The residue that sets this site apart is the glycine at the very end of the target, the molybdopterin synthase sulfur carrier subunit from Pseudomonadota. It completes a Gly-Gly tail with no side chains to grip, so a binder has only backbone to work with there. The binder here was a nanobody (VHH). All the structures and changes in binding described below were computed, and none was measured.

Target sequence: MTSKVKILYFASLREAVGCAGEELDLPAGVGTVGALRSHLAARGEGWQALAAGRNVRAALNQKMAGADASLDAGDEVAFFPPVTGG

Starting nanobody: QLQLVESGGGLVQAGGSMRLSCAASGSIYYSEMGWHRQAPGKQRELVAAILFGVTTYDDSVKGRFTISRDNTKNTVYLQMNSLKVEDTAVYYCARRGLDDYPQLYWGQGTQVTVSS

Co-folded model of the target and the binder:
């Protein structure tokens, strides 16, 4: 039984991790956007661009999301750095 | 290539209201959308921007202008209230997609003229 989410990486985060996105079966205890971010950062190397204290924003299902936002199977999470108006 | 087409501009009396629209030829979901304006002899300046429902406004328009988007119609709006002569400019729709950031794409512009 898996709770699979889709993850997208944009801009400098895409460059740092070396891919545009991935599908992930959520580990036990990874039930929020913040927990997911920490799990990914723990991979090390390029994923440290997601580390705590780094200037990273998230969207859950195309709406801005804070660290406490709950994840469900089929959710889409996008990570991106702060951007300015265009 | 995504195309942006502005509409809704024209002549309006000071104190009046006007709504601009920007229709995109494709999806704007993962794009920061914005409105910029250029008055004669001045540089193009940011008026308002929106990404995932988070909005940003130039101080000169706060409380008077509202940017919004309808992702199902791939359309961005600028509601302009309490218009001033100083708001006279060509207004341009702009798109900055997260996938090719920071590349910025422009519409052709629509003239807004506020008369006293």
């Amino acid at each position: 039984m898996t709770s699979k989410v889709k993850i997208l990486y944009f801009a400098s985060l895409r460059e740092a991790v070396g891919c545009a996105g991935e599908e992930l079966d959520l580990p036990a205890g990874v039930g929020t956007v913040g927990a997911l971010r920490s799990h990914l950062a723990a991979r090390g190397e390029g994923w440290q661009a997601l580390a705590a204290g780094r200037n990273v924003r998230a969207a859950l299902n195309q709406k801005m999301a804070g660290a406490d936002a709950s994840l469900d199977a089929g959710d889409e999470v996008a990570f991106f750095p702060p951007v300015t108006g265009g | 290539q995504l195309q942006l087409v502005e509409s809704g501009g024209g002549l309006v009396q000071a104190g009046g209201s006007m709504r601009l629209s920007c229709a995109a030829s494709g999806s704007i979901y993962y794009s920061e959308m914005g409105w910029h304006r250029q008055a004669p002899g001045k540089q193009r300046e940011l008026v308002a921007a929106i990404l995932f429902g988070v909005t940003t406004y130039d101080d000169s328009v706060k409380g008077r202008f509202t940017i919004s988007r309808d992702n199902t119609k791939n359309t961005v709006y600028l509601q302009m209230n309490s218009l001033k002569v100083e708001d006279t400019a060509v207004y341009y729709c702009a798109r900055r997609g997260l996938d090719d950031y920071p590349q910025l794409y422009w519409g052709q512009g629509t003239q807004v003229t506020v008369s006293s």

Numbering runs sequentially along each chain, not by an antibody scheme. In the starting model, the nanobody's CDR1 reached target Leu8, Phe10, Gln62 and Glu76, CDR2 covered the area around Met64, and CDR3 lay against Phe10, Phe80, Val83 and Thr84. The binder's framework residues Leu46 and His36 met the tail, Gly85 and Gly86. Each mutant was built on the best design so far and compared with it.

The first mutant was Tyr30→Asn, in CDR1. The tyrosine rested against target Leu8, Phe10 and Gln62 and hydrogen-bonded to Glu76. With asparagine in place, the target was predicted to be engaged less well than by the starting design. No reliable pose emerged, but asparagine was probably too short to cover the hydrophobic pair and still reach the glutamate.

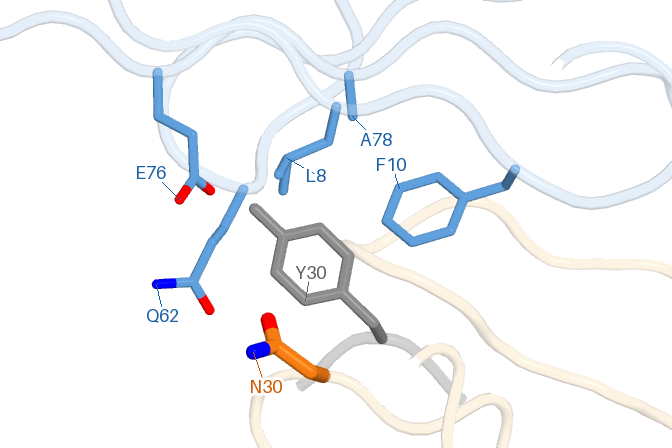
Tyr30→Asn, with the old side chain in gray, the new one in orange, and target Leu8, Phe10, Gln62, Glu76 and Ala78 in blue. Dashes in these pictures mark polar contacts in a single prediction; only those that persist from model to model count as bonds in the text.

Glu32→His + Leu98→Phe changed a CDR1 residue lying against target Gly85 and a CDR3 leucine nestled among target Phe10, Phe80 and Val83. When the pair was introduced, predicted binding was weakened. The complex could not be modelled with confidence. Either ring might have crowded its surroundings, and the two effects could not be separated.

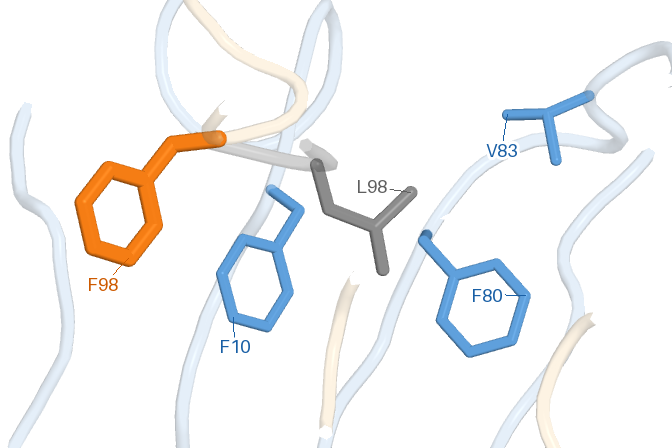
Leu98→Phe beside target Phe10, Phe80 and Val83, with the mutant laid onto the earlier design's pose.

Tyr29→Thr + Glu32→Pro replaced two CDR1 residues that touched target Gln62 and Gly85, respectively. Our model estimated that the combination diminished binding, and it gave no dependable view of the new contacts. Proline removes a backbone NH and restricts loop shape, which may have mattered, although the threonine could also have been responsible.

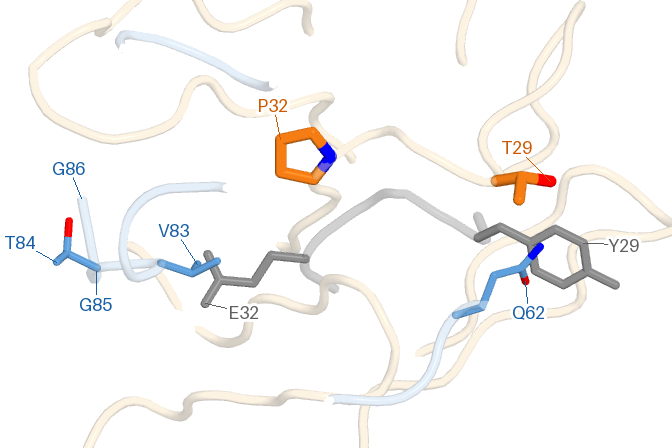
Tyr29→Thr + Glu32→Pro, with target Gln62 and the stretch from Val83 to Gly86.

Consider Tyr30→Phe + Tyr101→Ile. Binder Tyr30 supplied the hydrogen bond to target Glu76, while Tyr101 in CDR3 touched target Val83 and bonded to the backbone of Thr84. This pair tended to worsen predicted binding, and its placement was uncertain. Both substitutions removed a hydroxyl, so lost hydrogen bonding was a plausible cause, though neither could be blamed individually.

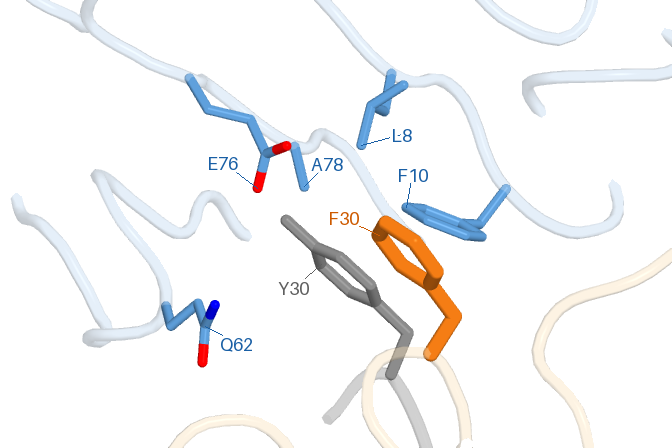
Tyr30→Phe among target Leu8, Phe10, Gln62, Glu76 and Ala78.

Leu98→Val shortened the side chain that sat among target Phe10, Phe80 and Val83. If this substitution was made, binding was expected to be poorer. There was no trustworthy pose to inspect. Valine is hydrophobic too, but it branches closer to the backbone, so the result suggested that shape mattered here.

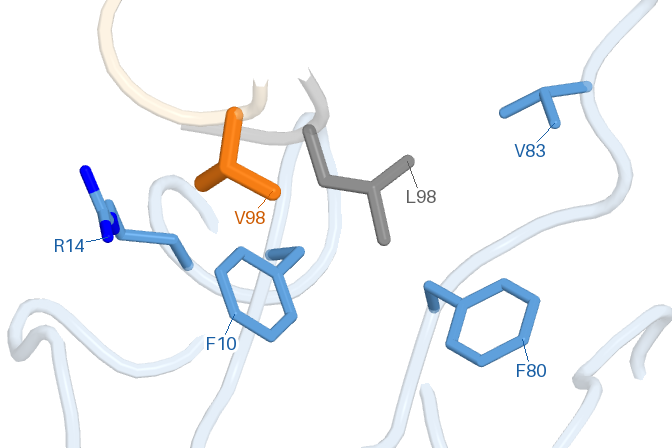
Leu98→Val near target Phe10, Arg14, Phe80 and Val83, with the mutant superimposed on the earlier design's pose.

Leu98→Asn offered the same three hydrophobic target residues an amide of roughly leucine's size. With asparagine in place, modelled engagement was worse than for the starting design. The pose was again unresolved, but burying a polar amide against nonpolar side chains would probably cost hydration and return little.

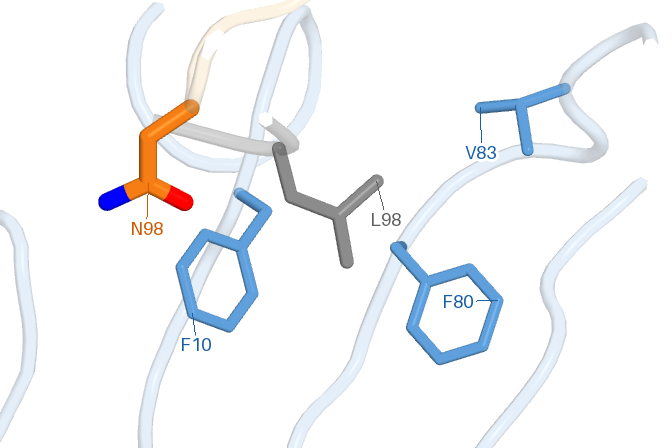
Leu98→Asn with target Phe10, Phe80 and Val83, the mutant placed in the earlier design's pose.

Glu32→Ser trimmed the CDR1 side chain that lay against target Gly85. When it was introduced, predicted binding improved, and this became the best design so far. Serine kept the Gly85 contact and added a hydrogen bond to the backbone of target Gly86. Binder Ala94 also came to rest on Gly86, and binder Tyr101 gained a hydrogen bond to target Thr84. A small, neutral hydroxyl probably suited the tail better than a long acidic group near the target's terminal carboxylate.

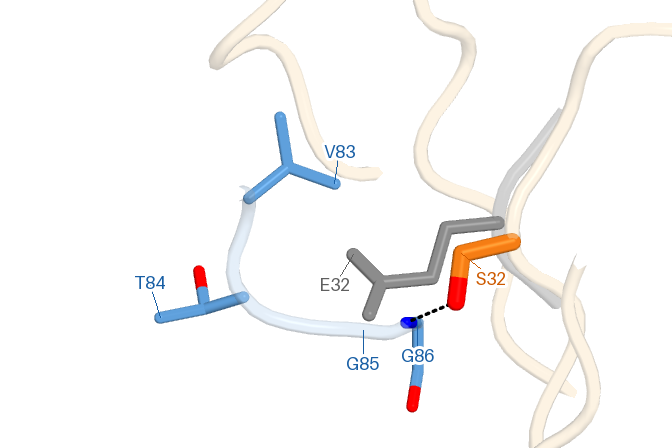
Glu32→Ser alongside target Val83, Thr84, Gly85 and Gly86.

With Ser32 carried forward, Ala94→His enlarged the CDR3 residue that now touched target Gly86. The model estimated that this reduced binding. Histidine and binder Ser32 both bonded to the backbone of target Gly85, and binder Ala49 gained contact with that glycine. However, binder Ser32 and His36 lost their hydrogen bonds to Gly86, and binder Phe52 lost its backbone bond with target Met64. The ring seemed to have displaced the tail at the expense of existing interactions.

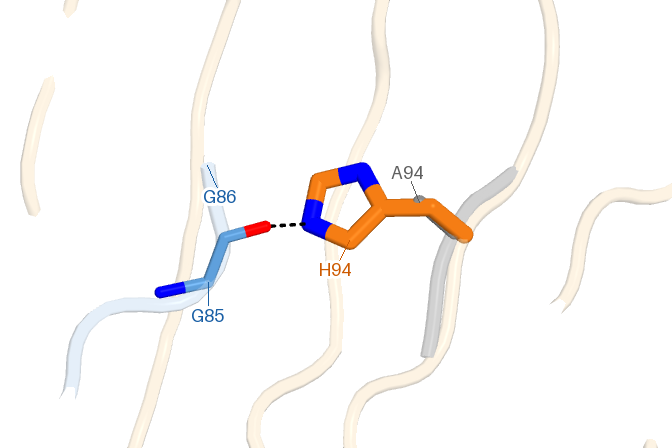
Ala94→His next to target Gly85 and Gly86.

Take Arg96→Leu, at a CDR3 arginine that hydrogen-bonded to target Thr84 and to the backbone of both Thr84 and Gly85. It tended to make predicted binding far worse, and no convincing pose was found. Leucine's side chain cannot donate hydrogen bonds, so the binder had probably lost an important hold on the tail.

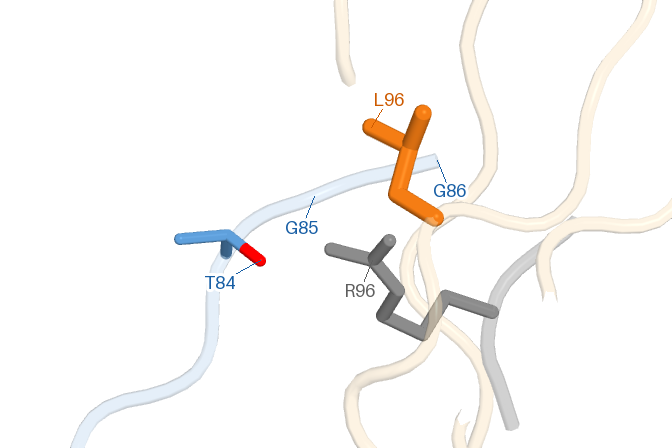
Arg96→Leu by target Thr84, Gly85 and Gly86, with the mutant overlaid on the earlier design's pose.

Tyr29→Ile exchanged the aromatic ring on target Gln62 for a branched aliphatic group. If this change was made, binding was predicted to be better, so Ile29 was kept alongside Ser32. Isoleucine still touched Gln62, though binder Tyr30 no longer did, and binder Leu51 now reached target Met64. Binder Ser32 stopped packing against target Gly85 and moved its hydrogen bond from the backbone of Gly86 to that of Gly85. The benefit may have come from this resettling of the wider interface.

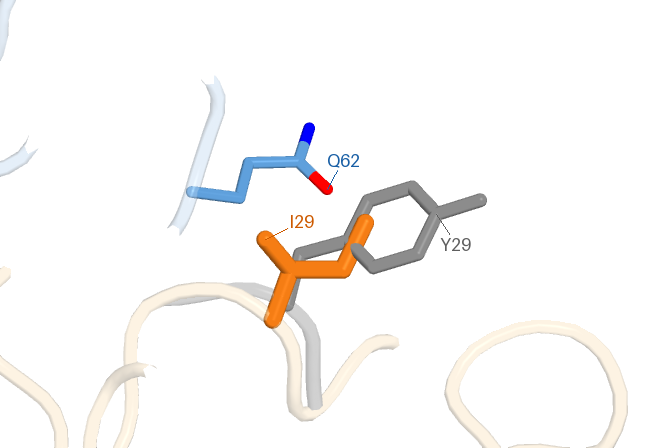
Tyr29→Ile beside target Gln62.

Leu51→Val shortened the CDR2 residue that had just come into contact with target Met64. With valine in place, the target was predicted to be engaged less well than by the best design so far. Valine touched target Val83 instead, and binder Ala49 met target Gly85. These contacts apparently did not make up for leucine's reach to the methionine.

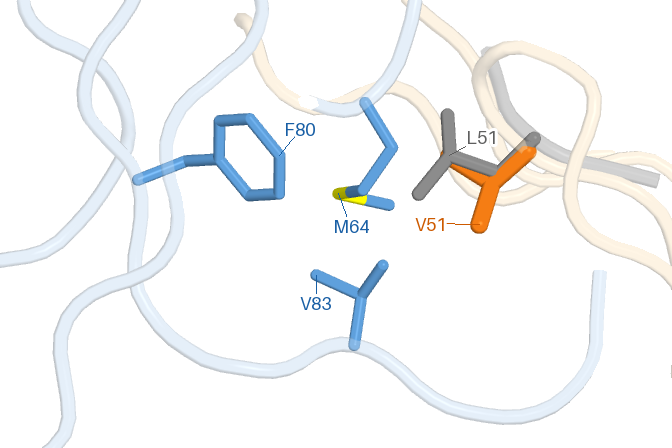
Leu51→Val with target Met64, Phe80 and Val83.

Leu98→Met put an unbranched, flexible chain where leucine met target Phe10, Phe80 and Val83. When it was introduced into the best design so far, computed binding was greatly weakened. Methionine kept both phenylalanines but missed Val83, and the backbone bond between binder Phe52 and target Met64 disappeared. Similar size and hydrophobicity were seemingly not enough to reproduce leucine's fit.

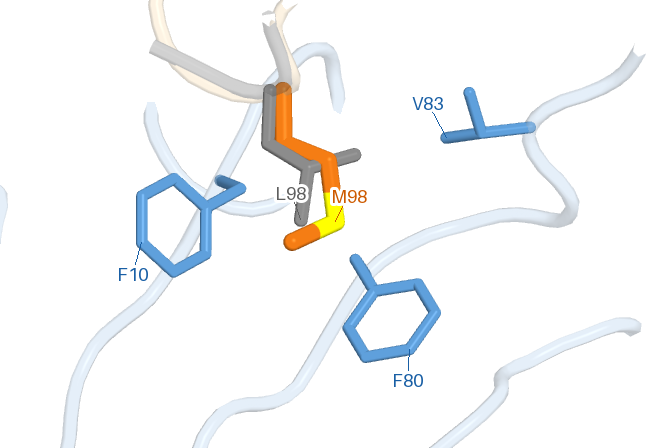
Leu98→Met facing target Phe10, Phe80 and Val83.

Ser32→Gln lengthened the residue that hydrogen-bonded to the backbone of target Gly85. Our model estimated that this diminished binding. Glutamine itself was well connected, touching target Val83 and Gly85 and bonding to the backbone of Thr84 and Gly86. Meanwhile, binder Ala94, Leu98 and Asp99 lost their packing against target Gly86, Val83 and Phe10, respectively. The longer side chain probably made its own contacts at the expense of CDR3.

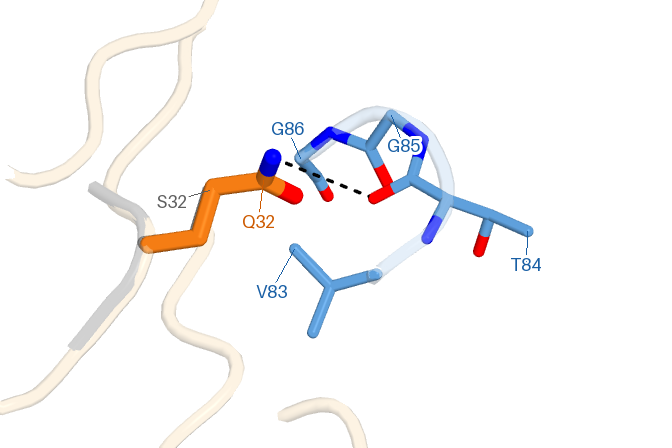
Ser32→Gln along target Val83, Thr84, Gly85 and Gly86.

Now consider Leu98→Trp, which placed the largest side chain at the position facing target Phe10, Phe80 and Val83. It tended to worsen modelled binding severely. The pose shifted, with tryptophan lying against target Leu8, Phe10 and Ala20, bonding to the backbone of Tyr9 and Ala20, and bonding through its own backbone to Arg14. Binder Tyr30 gained contacts with target Gln62 and Glu76, but binder His36, Leu51 and Phe52 lost interactions with target Gly86, Met64 and Lys63, respectively. The indole presumably could not fit leucine's space and pulled the nanobody out of register.

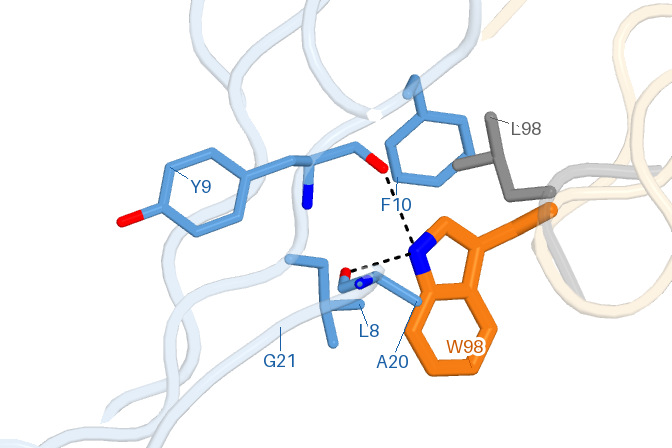
Leu98→Trp with target Leu8, Tyr9, Phe10, Ala20 and Gly21, the old binder laid onto the new pose.

Arg96→Leu came up again, now in the design carrying Ile29, where the arginine bonded to the backbone of target Thr84. If it was made here, binding was expected to be far poorer. Once more there was no reliable pose. The same large loss in two backgrounds supported the idea that the arginine anchored the base of the tail.

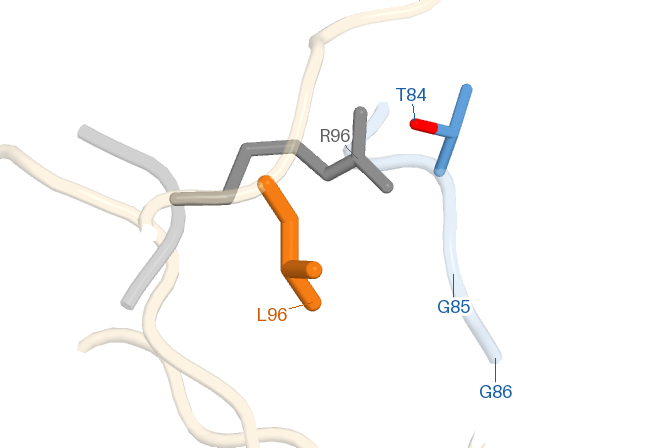
Arg96→Leu near target Thr84, Gly85 and Gly86.

Leu98→Val also recurred in this background, where leucine still contacted target Phe10, Phe80 and Val83. With valine in place, predicted engagement was far worse than for the best design so far. Yet valine touched all the same residues. Binder Arg96 gained contact with target Val83 and binder Asp99 bonded to the backbone of target Ala11, while binder Ala94 and Tyr101 drew away from target Gly86 and Ala11. These modest exchanges did not explain so large a drop.

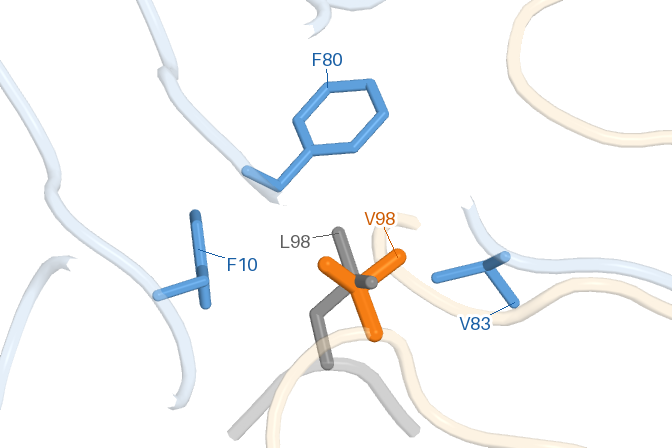
Leu98→Val among target Phe10, Phe80 and Val83.

Val54→Glu + Tyr101→Ile altered a CDR2 valine on target Met64 and the CDR3 tyrosine, which by now rested on target Ala11 and Val83. When both were introduced, predicted binding improved, and both were carried forward. Glutamate stayed against Met64 and formed a salt bridge with target Arg57, whereas isoleucine only grazed Ala11, Pro81 and Val83. Binder Leu46 and Ala49 gained contact with target Gly85, as did binder Arg96 with Val83, while binder Ala94 and Asp99 lost theirs with target Gly86 and Phe10. The salt bridge was an appealing explanation, but neither substitution was tested alone.

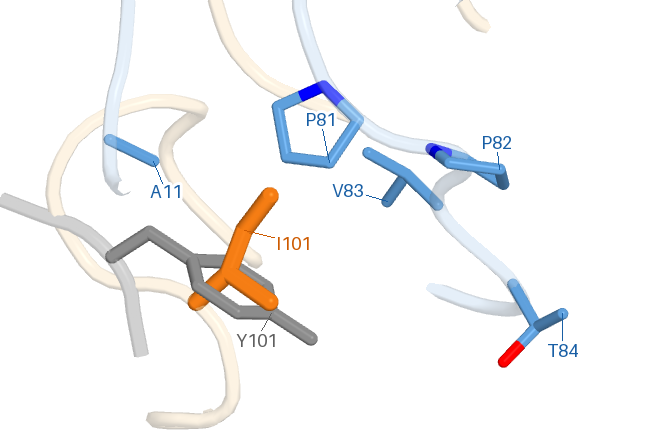
Tyr101→Ile with target Ala11, Pro81, Pro82, Val83 and Thr84.

Phe52→Ile + Arg96→Ser changed CDR2 and CDR3 together. The phenylalanine spanned target Ala59, Gln62, Lys63, Met64 and Phe80 and shared a backbone hydrogen bond with Met64, while the arginine touched target Val83 and bonded to the backbone of Thr84. The model estimated that the pair sharply reduced binding. Isoleucine lost Ala59 and the backbone bond, and serine merely brushed target Gly86. Contacts around the tail were reshuffled, binder Tyr30 picked up target Ala78, and binder Leu51 left Met64. Given the Arg96→Leu results, losing the arginine might have been enough, so the cost of Ile52 remained unknown.

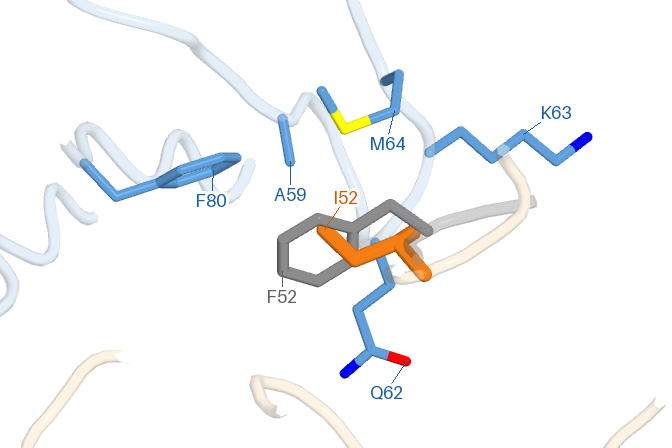
Phe52→Ile against target Ala59, Gln62, Lys63, Met64 and Phe80.

Consider Arg95→Ala, which cut back a CDR3 arginine that made only glancing contact with target Gly86. It tended to improve predicted binding and was kept. Alanine had equally little contact with Gly86, so direct interactions did not account for the gain. Removing a bulky, charged side chain may have helped the loop settle, but that is conjecture.

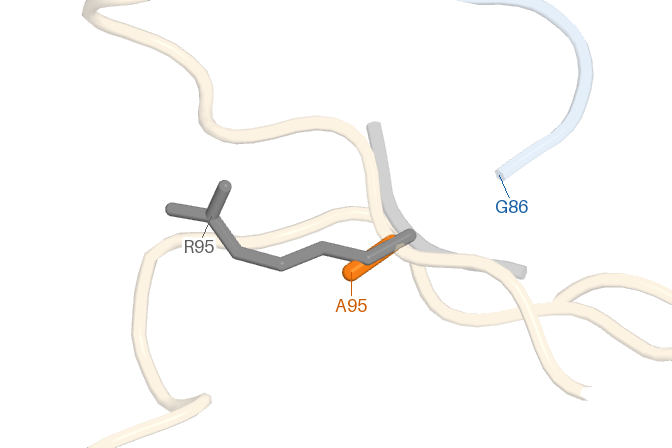
Arg95→Ala near target Gly86.

The best design overall carried Tyr29→Ile + Glu32→Ser + Val54→Glu + Arg95→Ala + Tyr101→Ile. It was predicted to bind far better than the starting nanobody, and its interface was modelled with confidence.

Final sequence: QLQLVESGGGLVQAGGSMRLSCAASGSIIYSSMGWHRQAPGKQRELVAAILFGETTYDDSVKGRFTISRDNTKNTVYLQMNSLKVEDTAVYYCAARGLDDIPQLYWGQGTQVTVSS

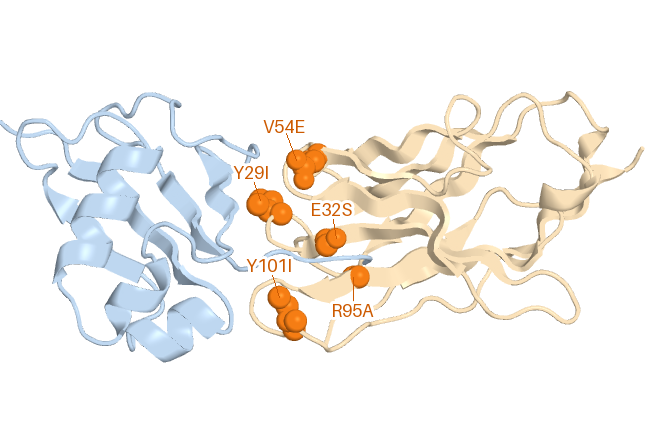
The whole final complex, with the target in pale blue, the binder in pale orange, and side chains that differ from the start as orange spheres.

For this target, the predictions favored a binder that fitted the hydrophobic face closely while holding the tail by its backbone. On the face, that meant leucine at binder position 98 against target Phe10, Phe80 and Val83, tyrosine at 30 to cover target Leu8 and Phe10 and bond to Glu76, and leucine at 51 to reach target Met64. Binder Phe52 made broad contacts around that methionine, though it was never changed alone. Along the tail, the predictions favored arginine at binder position 96 to bond to target Thr84, a small polar serine at 32 and a compact alanine at 94, with framework His36 bonding to the terminal glycine.

Around this core, isoleucine was preferred to tyrosine at binder position 29, and alanine to arginine at 95. Glutamate at 54, facing target Arg57, was favored in combination with isoleucine at 101. The predictions argued against adding bulk beside the tail at 32 or 94, shortening the side chains at 30 or 51, giving up Arg96, or replacing Leu98, even with something as similar as valine or methionine. New contacts made by a larger side chain were a poor guide when its neighbors lost theirs.